The target is an inositol-1-monophosphatase from Actinomycetes, and its sequence here may cover just one domain of the enzyme.

Target sequence: MADPLSHEVFWTDGEAASVRSDERDTPLRPDPTSRLVDLNLDPPFPNKDWFLAADLLTDEGFTSVFHPRVLSTTLALAWVAVGRRAAYITDGRLRDNVHFSSGIALCQAAGCVVTNLAGQPVHTGVQGLIAAADATTHAKLLDLLSHRRQPRTP

The site combines helices, a strand and loops, with hydrophobic side chains lying among charged ones. Facing it is a helical minibinder of 92 residues.

Starting binder: SLIDEVEAAIKDLEDVANAATNIPPRTKKRVLEAAKSARKLVKRIRKGPYSDPSEYILNYAKHLIKALIALIKMGGEVEDMMHIVNLLMGLN

Every structure and every effect on binding described here is computed, not measured.

At the start, the binder's third helix runs across target residues L41, F45, D55 and L57, while its fourth helix meets target L41, D42, R69 and V70. Each mutant is made from the running best, initially this starting design, and compared with it. Edited positions always belong to the binder.

The first mutant changes D to F at position 80, in the fourth helix. The aspartate lies against target R69 and V70, forming a salt bridge with the arginine and a hydrogen bond to the valine's backbone. Predicted affinity is far lower, and the edit is dropped. The mutant cannot be placed reliably on the target, plausibly because a bulky, nonpolar ring can supply neither polar interaction.

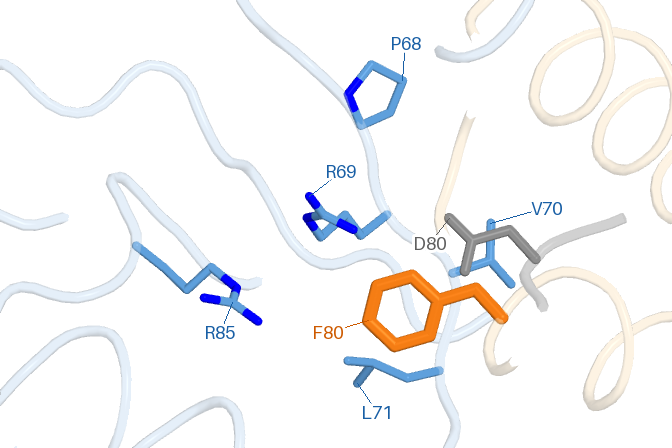
D to F at position 80, with the old side chain in gray, the new one in orange and target P68, R69, V70, L71 and R85 in blue. Each close-up shows one of several predicted models, with close polar atoms joined by dashes; the text counts only contacts that most of the models share.

Next comes Y to F at position 60, in the third helix, where tyrosine rests on target F45 and hydrogen-bonds to the backbone of target L41. Predicted affinity is about the same, so the tyrosine stays. Phenylalanine loses that bond but touches target P43 and F45. Elsewhere, binder Y56 gains a hydrogen bond to the backbone of target F45, and binder H83 reaches target L71 and S72. The hydroxyl seems dispensable, or these gains offset its loss.

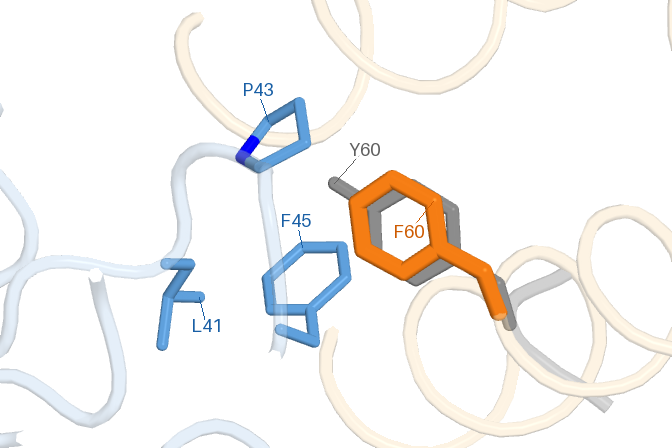
Y to F at position 60, beside target L41, P43 and F45.

Changing K to E at position 66 reverses the charge of a third-helix residue that only grazes target T58. This is expected to hurt binding and is not kept. Glutamate grazes the same threonine, so the contacts do not explain the difference.

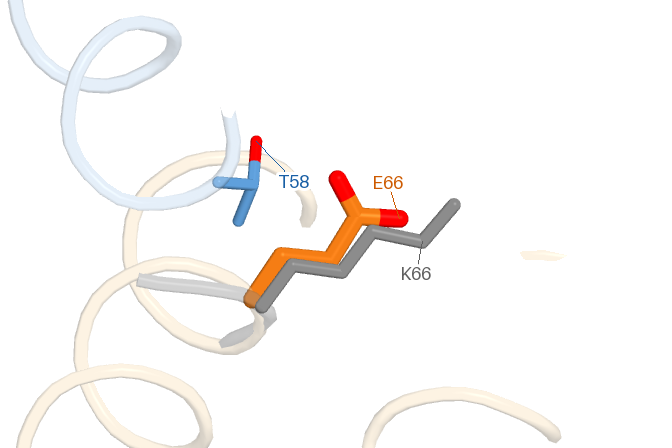
K to E at position 66, near target T58.

In the loop between the third and fourth helices, E to T at position 77 replaces a glutamate that leans on target R69. The mutant is expected to be a much stronger binder and becomes the running best. Threonine hardly reaches the arginine, but binder Y56, N59 and Y60 all gain contact with target F51, while binder H63 leaves target L52. The benefit may come from this resettling of the third helix more than from anything threonine touches.

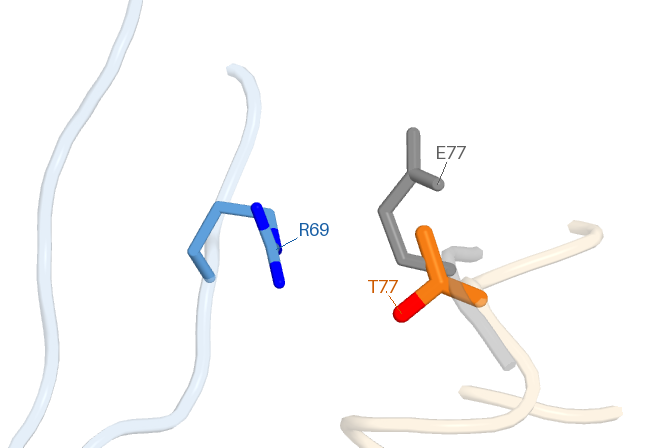
E to T at position 77, with target R69.

One mutant combines L to Y at position 64, A to L at position 70, E to I at position 79 and I to L at position 84. Binder L64 and I84 touch target L41, binder A70 touches target T58, and binder E79 forms a salt bridge with target R69. Together the edits are predicted to weaken binding greatly, and none is kept.

The binder shifts on the site. Its Y64 hydrogen-bonds to the backbone of target L41, its L70 and L84 meet target L57 and V70 respectively, and its I79 has no lasting partner. Binder Y60 loses its hydrogen bond, and binder Y56 and M74 part from target F45 and T63. Extra bulk may displace the third helix, though no single edit can be blamed.

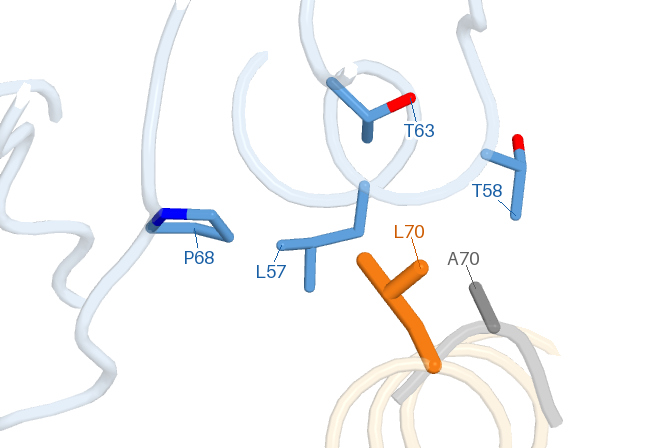
A to L at position 70, among target L57, T58, T63 and P68.

K to E at position 66 is now made with binder T77 in place, the lysine still just brushing target T58. The edit is expected to reduce affinity sharply and is discarded. No dependable bound arrangement emerges. One guess that fits both attempts is that added negative charge is unwelcome near the target helix carrying D55.

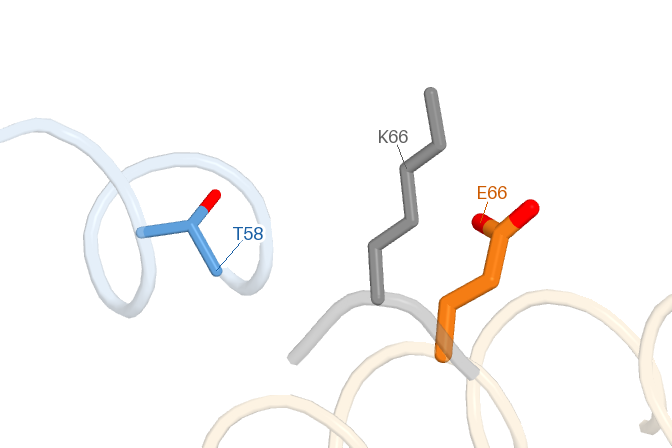
K to E at position 66, alongside target T58.

Another combination makes N to D at position 59, L to E at position 64, A to G at position 67 and H to L at position 83. The first three original residues touch target F51, L41 and L57, respectively. The histidine hydrogen-bonds to target D42 and S72 and lies against target V70 and L71. Predicted affinity is much lower, leaving the running best unchanged. With no trustworthy placement, the cause is uncertain, but charges beside hydrophobic residues, a helix-loosening glycine and the missing histidine bonds could all contribute.

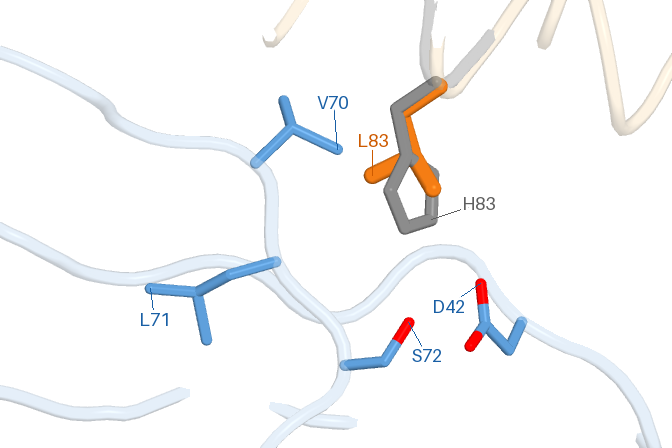
H to L at position 83, overlaid on the earlier design's pose, with target D42, V70, L71 and S72.

The next mutant carries A to H at position 67, A to S at position 70, E to R at position 79 and L to V at position 87. In that order, the old residues contact target L57, T58, R69 and L41. It is expected to be a far weaker binder and is set aside. Its position on the target is unresolved. Histidine may crowd a space suited to alanine, but the edits cannot be separated.

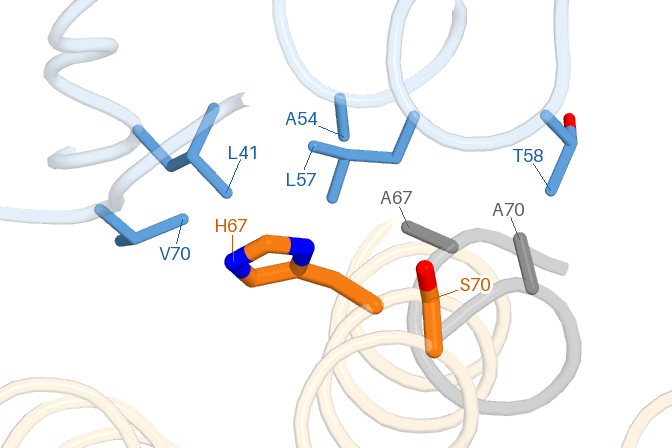
A to H at position 67 and A to S at position 70, with target L41, A54, L57, T58 and V70.

H to R at position 63 alters a third-helix residue that touches target F51 and hydrogen-bonds to target D55. The edit is predicted to strengthen binding and joins T77 in the running best. Arginine keeps the contact with target F51, adds target A54 and forms a salt bridge with target D55. It probably suits this spot because its long stem can lie along nonpolar surface while its tip, more reliably charged than histidine, meets the acid.

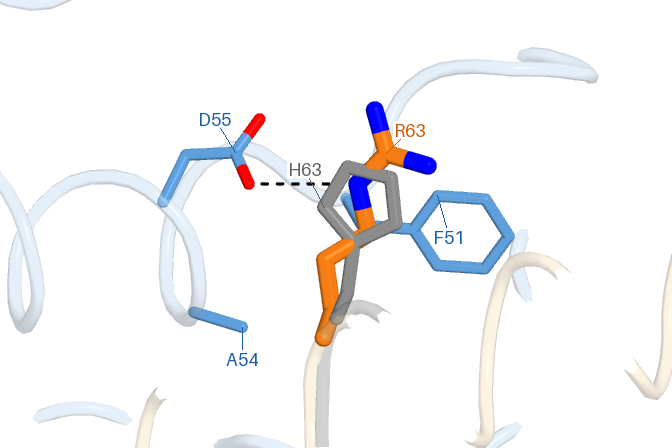
H to R at position 63, facing target F51, A54 and D55.

Near the start of the third helix, S to A at position 54 changes a residue with no persistent target contact. Predicted affinity is essentially unchanged, and serine is retained. Alanine finds no partner either, which likely explains the indifference.

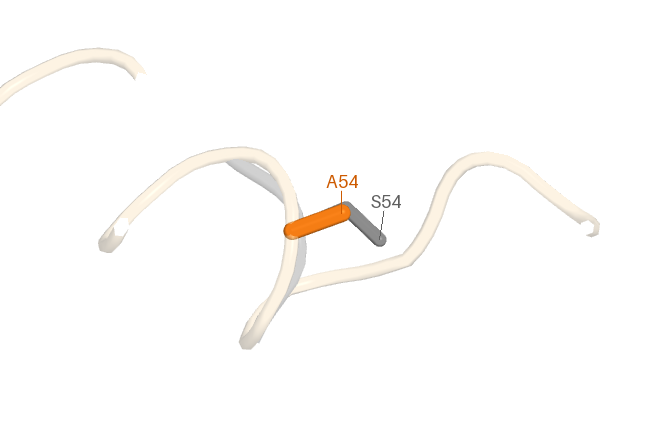
S to A at position 54, with no target residue near enough to draw.

At that helix's other end, M to N at position 74 replaces a methionine resting on target T63 and P68. This is expected neither to help nor to hurt, so methionine remains. Asparagine only skims target L57 and T63, suggesting that close packing here contributes little.

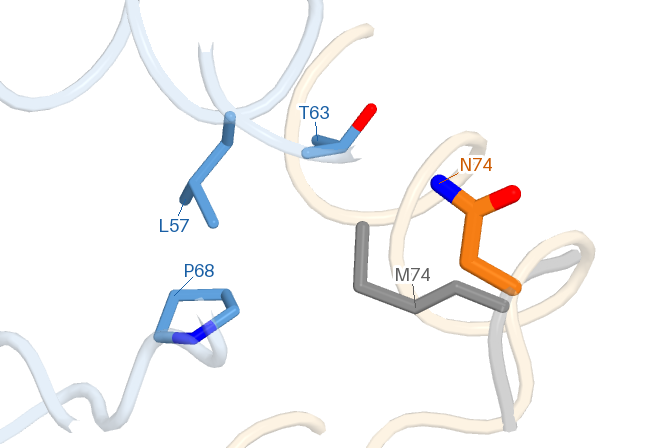
M to N at position 74, near target L57, T63 and P68.

Y to M at position 60, R to V at position 63, A to F at position 67 and D to V at position 80 arrive together. The tyrosine bonds to the backbone of target L41 and touches target P43, F45 and F51. The arginine pairs with target D55, the alanine touches target L57, and the aspartate holds target R69 and V70. The set is expected to reduce affinity greatly and is not carried forward. No credible complex is obtained, perhaps because salt bridges on both helices disappear along with the tyrosine ring.

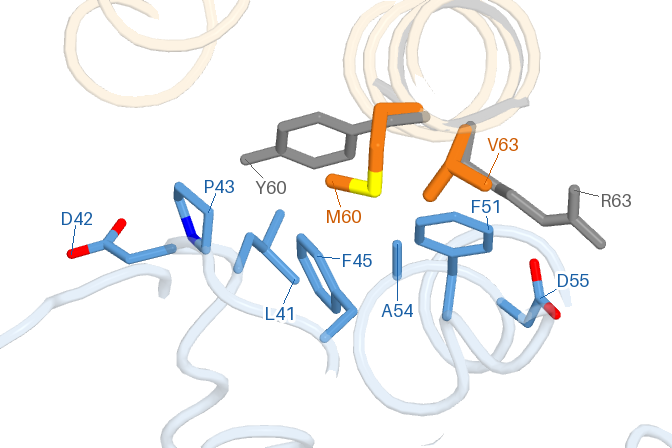
Y to M at position 60 and R to V at position 63, overlaid on the earlier design's pose, with target L41, D42, P43, F45, F51, A54 and D55.

A further mutant brings A to G at position 8 in the first helix, P to E at position 53 and I to T at position 57 in the third, and T to E at position 77. Only the threonine has a partner, target R69, and that contact is faint. Predicted affinity is higher, and all four edits enter the running best.

The restored glutamate leans on target R69 again, binder H83 loses target L71, and the other new residues make no sustained contact. These contacts do not account for the gain. Since removing this glutamate was earlier predicted to help, its effect may depend on the surrounding sequence, or the other edits may outweigh it.

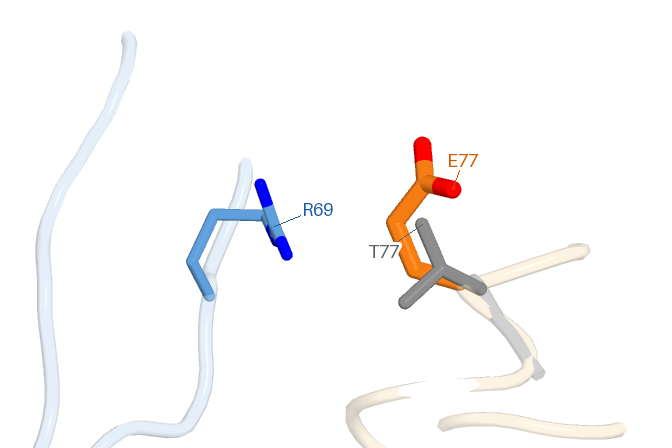
T to E at position 77, with target R69.

D to Q at position 80 puts a neutral amide in place of the aspartate that engages target R69 and the backbone of target V70. The mutant is expected to be a weaker binder, so aspartate stays. Glutamine preserves the packing and the hydrogen bond but not the salt bridge. Binder E77 and E79 also lose their interactions with target R69, and binder M74 leaves target T63. The charge at position 80 may help organize this whole corner.

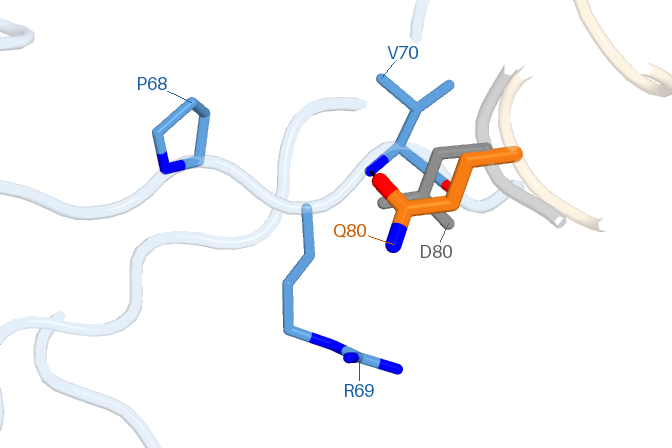
D to Q at position 80, beside target P68, R69 and V70.

Y to L at position 60 replaces the ring that sits among target P43, F45 and F51 and bonds through its hydroxyl to target L41. This is predicted to weaken binding and is not adopted. Leucine keeps those packing partners without the hydrogen bond, and binder A70 picks up target L57. Phenylalanine lost the same bond at no apparent cost, albeit in an earlier design, so the aromatic ring is probably what matters.

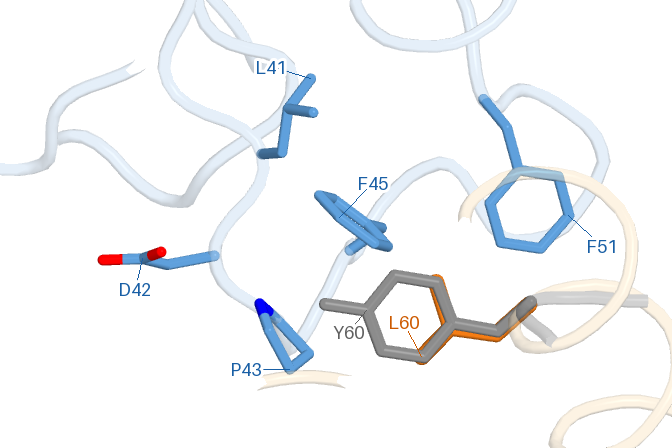
Y to L at position 60, among target L41, D42, P43, F45 and F51.

With D to P at position 80, the aspartate paired with target R69 and V70 is exchanged again. Predicted affinity is far lower, and the running best stands. Proline retains only packing against target V70. Binder E77 trades target R69 for a hydrogen bond to target H67, while binder H83 and L87 gain target L71 and D42, respectively. Like phenylalanine, proline offers neither polar interaction, which may be why both carry a larger penalty than glutamine. It could also strain the helix.

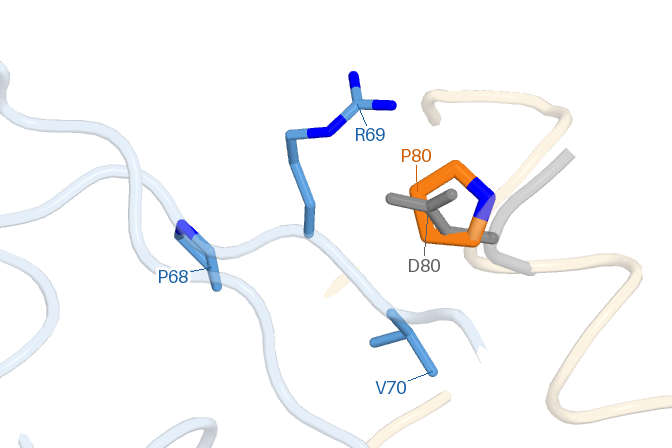
D to P at position 80, with target P68, R69 and V70.

Farther along the fourth helix, L to N at position 87 changes a leucine in contact with target L41. Expected affinity holds about level, and leucine is kept. Asparagine hydrogen-bonds to target D42, binder H83 gains target L71, and binder L64 loses target L41. The new interactions may roughly repay the lost packing.

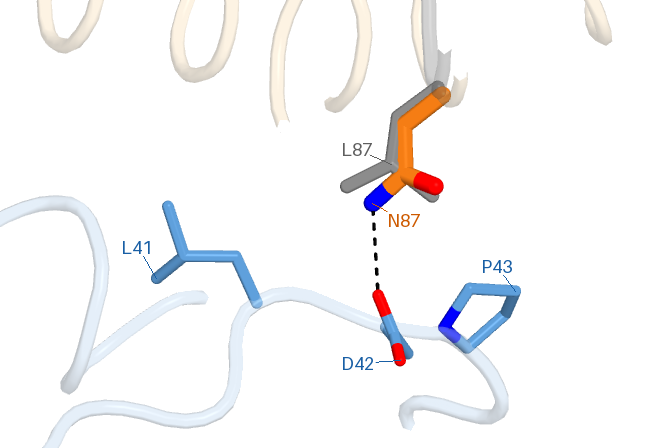
L to N at position 87, near target L41, D42 and P43.

E to K at position 79 reverses the charge of a fourth-helix residue salt-bridged to target R69. Little change in affinity is predicted, so the glutamate stays. Lysine makes only glancing contact with the arginine. This bridge appears expendable, perhaps because binder D80 already pairs with the same residue.

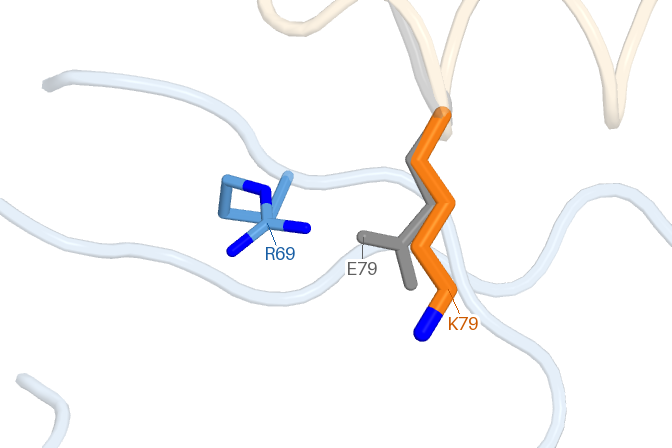
E to K at position 79, beside target R69.

The best design overall is the mutant that added G8, E53 and T57 to the design carrying R63 and returned position 77 to its original glutamate. It is expected to be a much stronger binder than the starting design, and its interface is modelled with confidence.

Final binder: SLIDEVEGAIKDLEDVANAATNIPPRTKKRVLEAAKSARKLVKRIRKGPYSDESEYTLNYAKRLIKALIALIKMGGEVEDMMHIVNLLMGLN

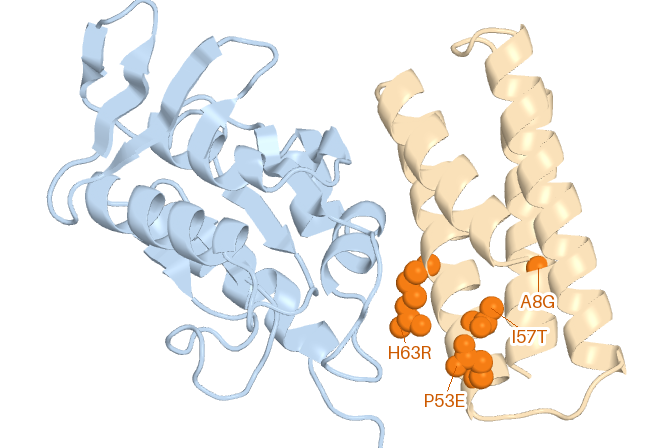
The whole final complex, with the target in pale blue, the binder in pale orange and side chains that differ from the start as orange spheres.

The predictions favor a binder that covers the target's hydrophobic patch and answers the charges flanking it. At binder position 80 they favor aspartate, which engages both target R69 and the backbone of target V70. At position 63 they favor arginine, reaching over target F51 and A54 to D55. Position 60 does best with an aromatic ring, tyrosine or phenylalanine, against target P43 and F45.

Binder L64, A67, H83 and I84 also line the interface and are sensible to keep, although they were changed only in combinations. Positions 54, 74, 79 and 87 each tolerate the single replacement tried, and position 77 needs judging in context. The predictions argue against removing the charge at position 80, giving up the ring at position 60, placing glutamate at position 66, or replacing several contacting residues at once.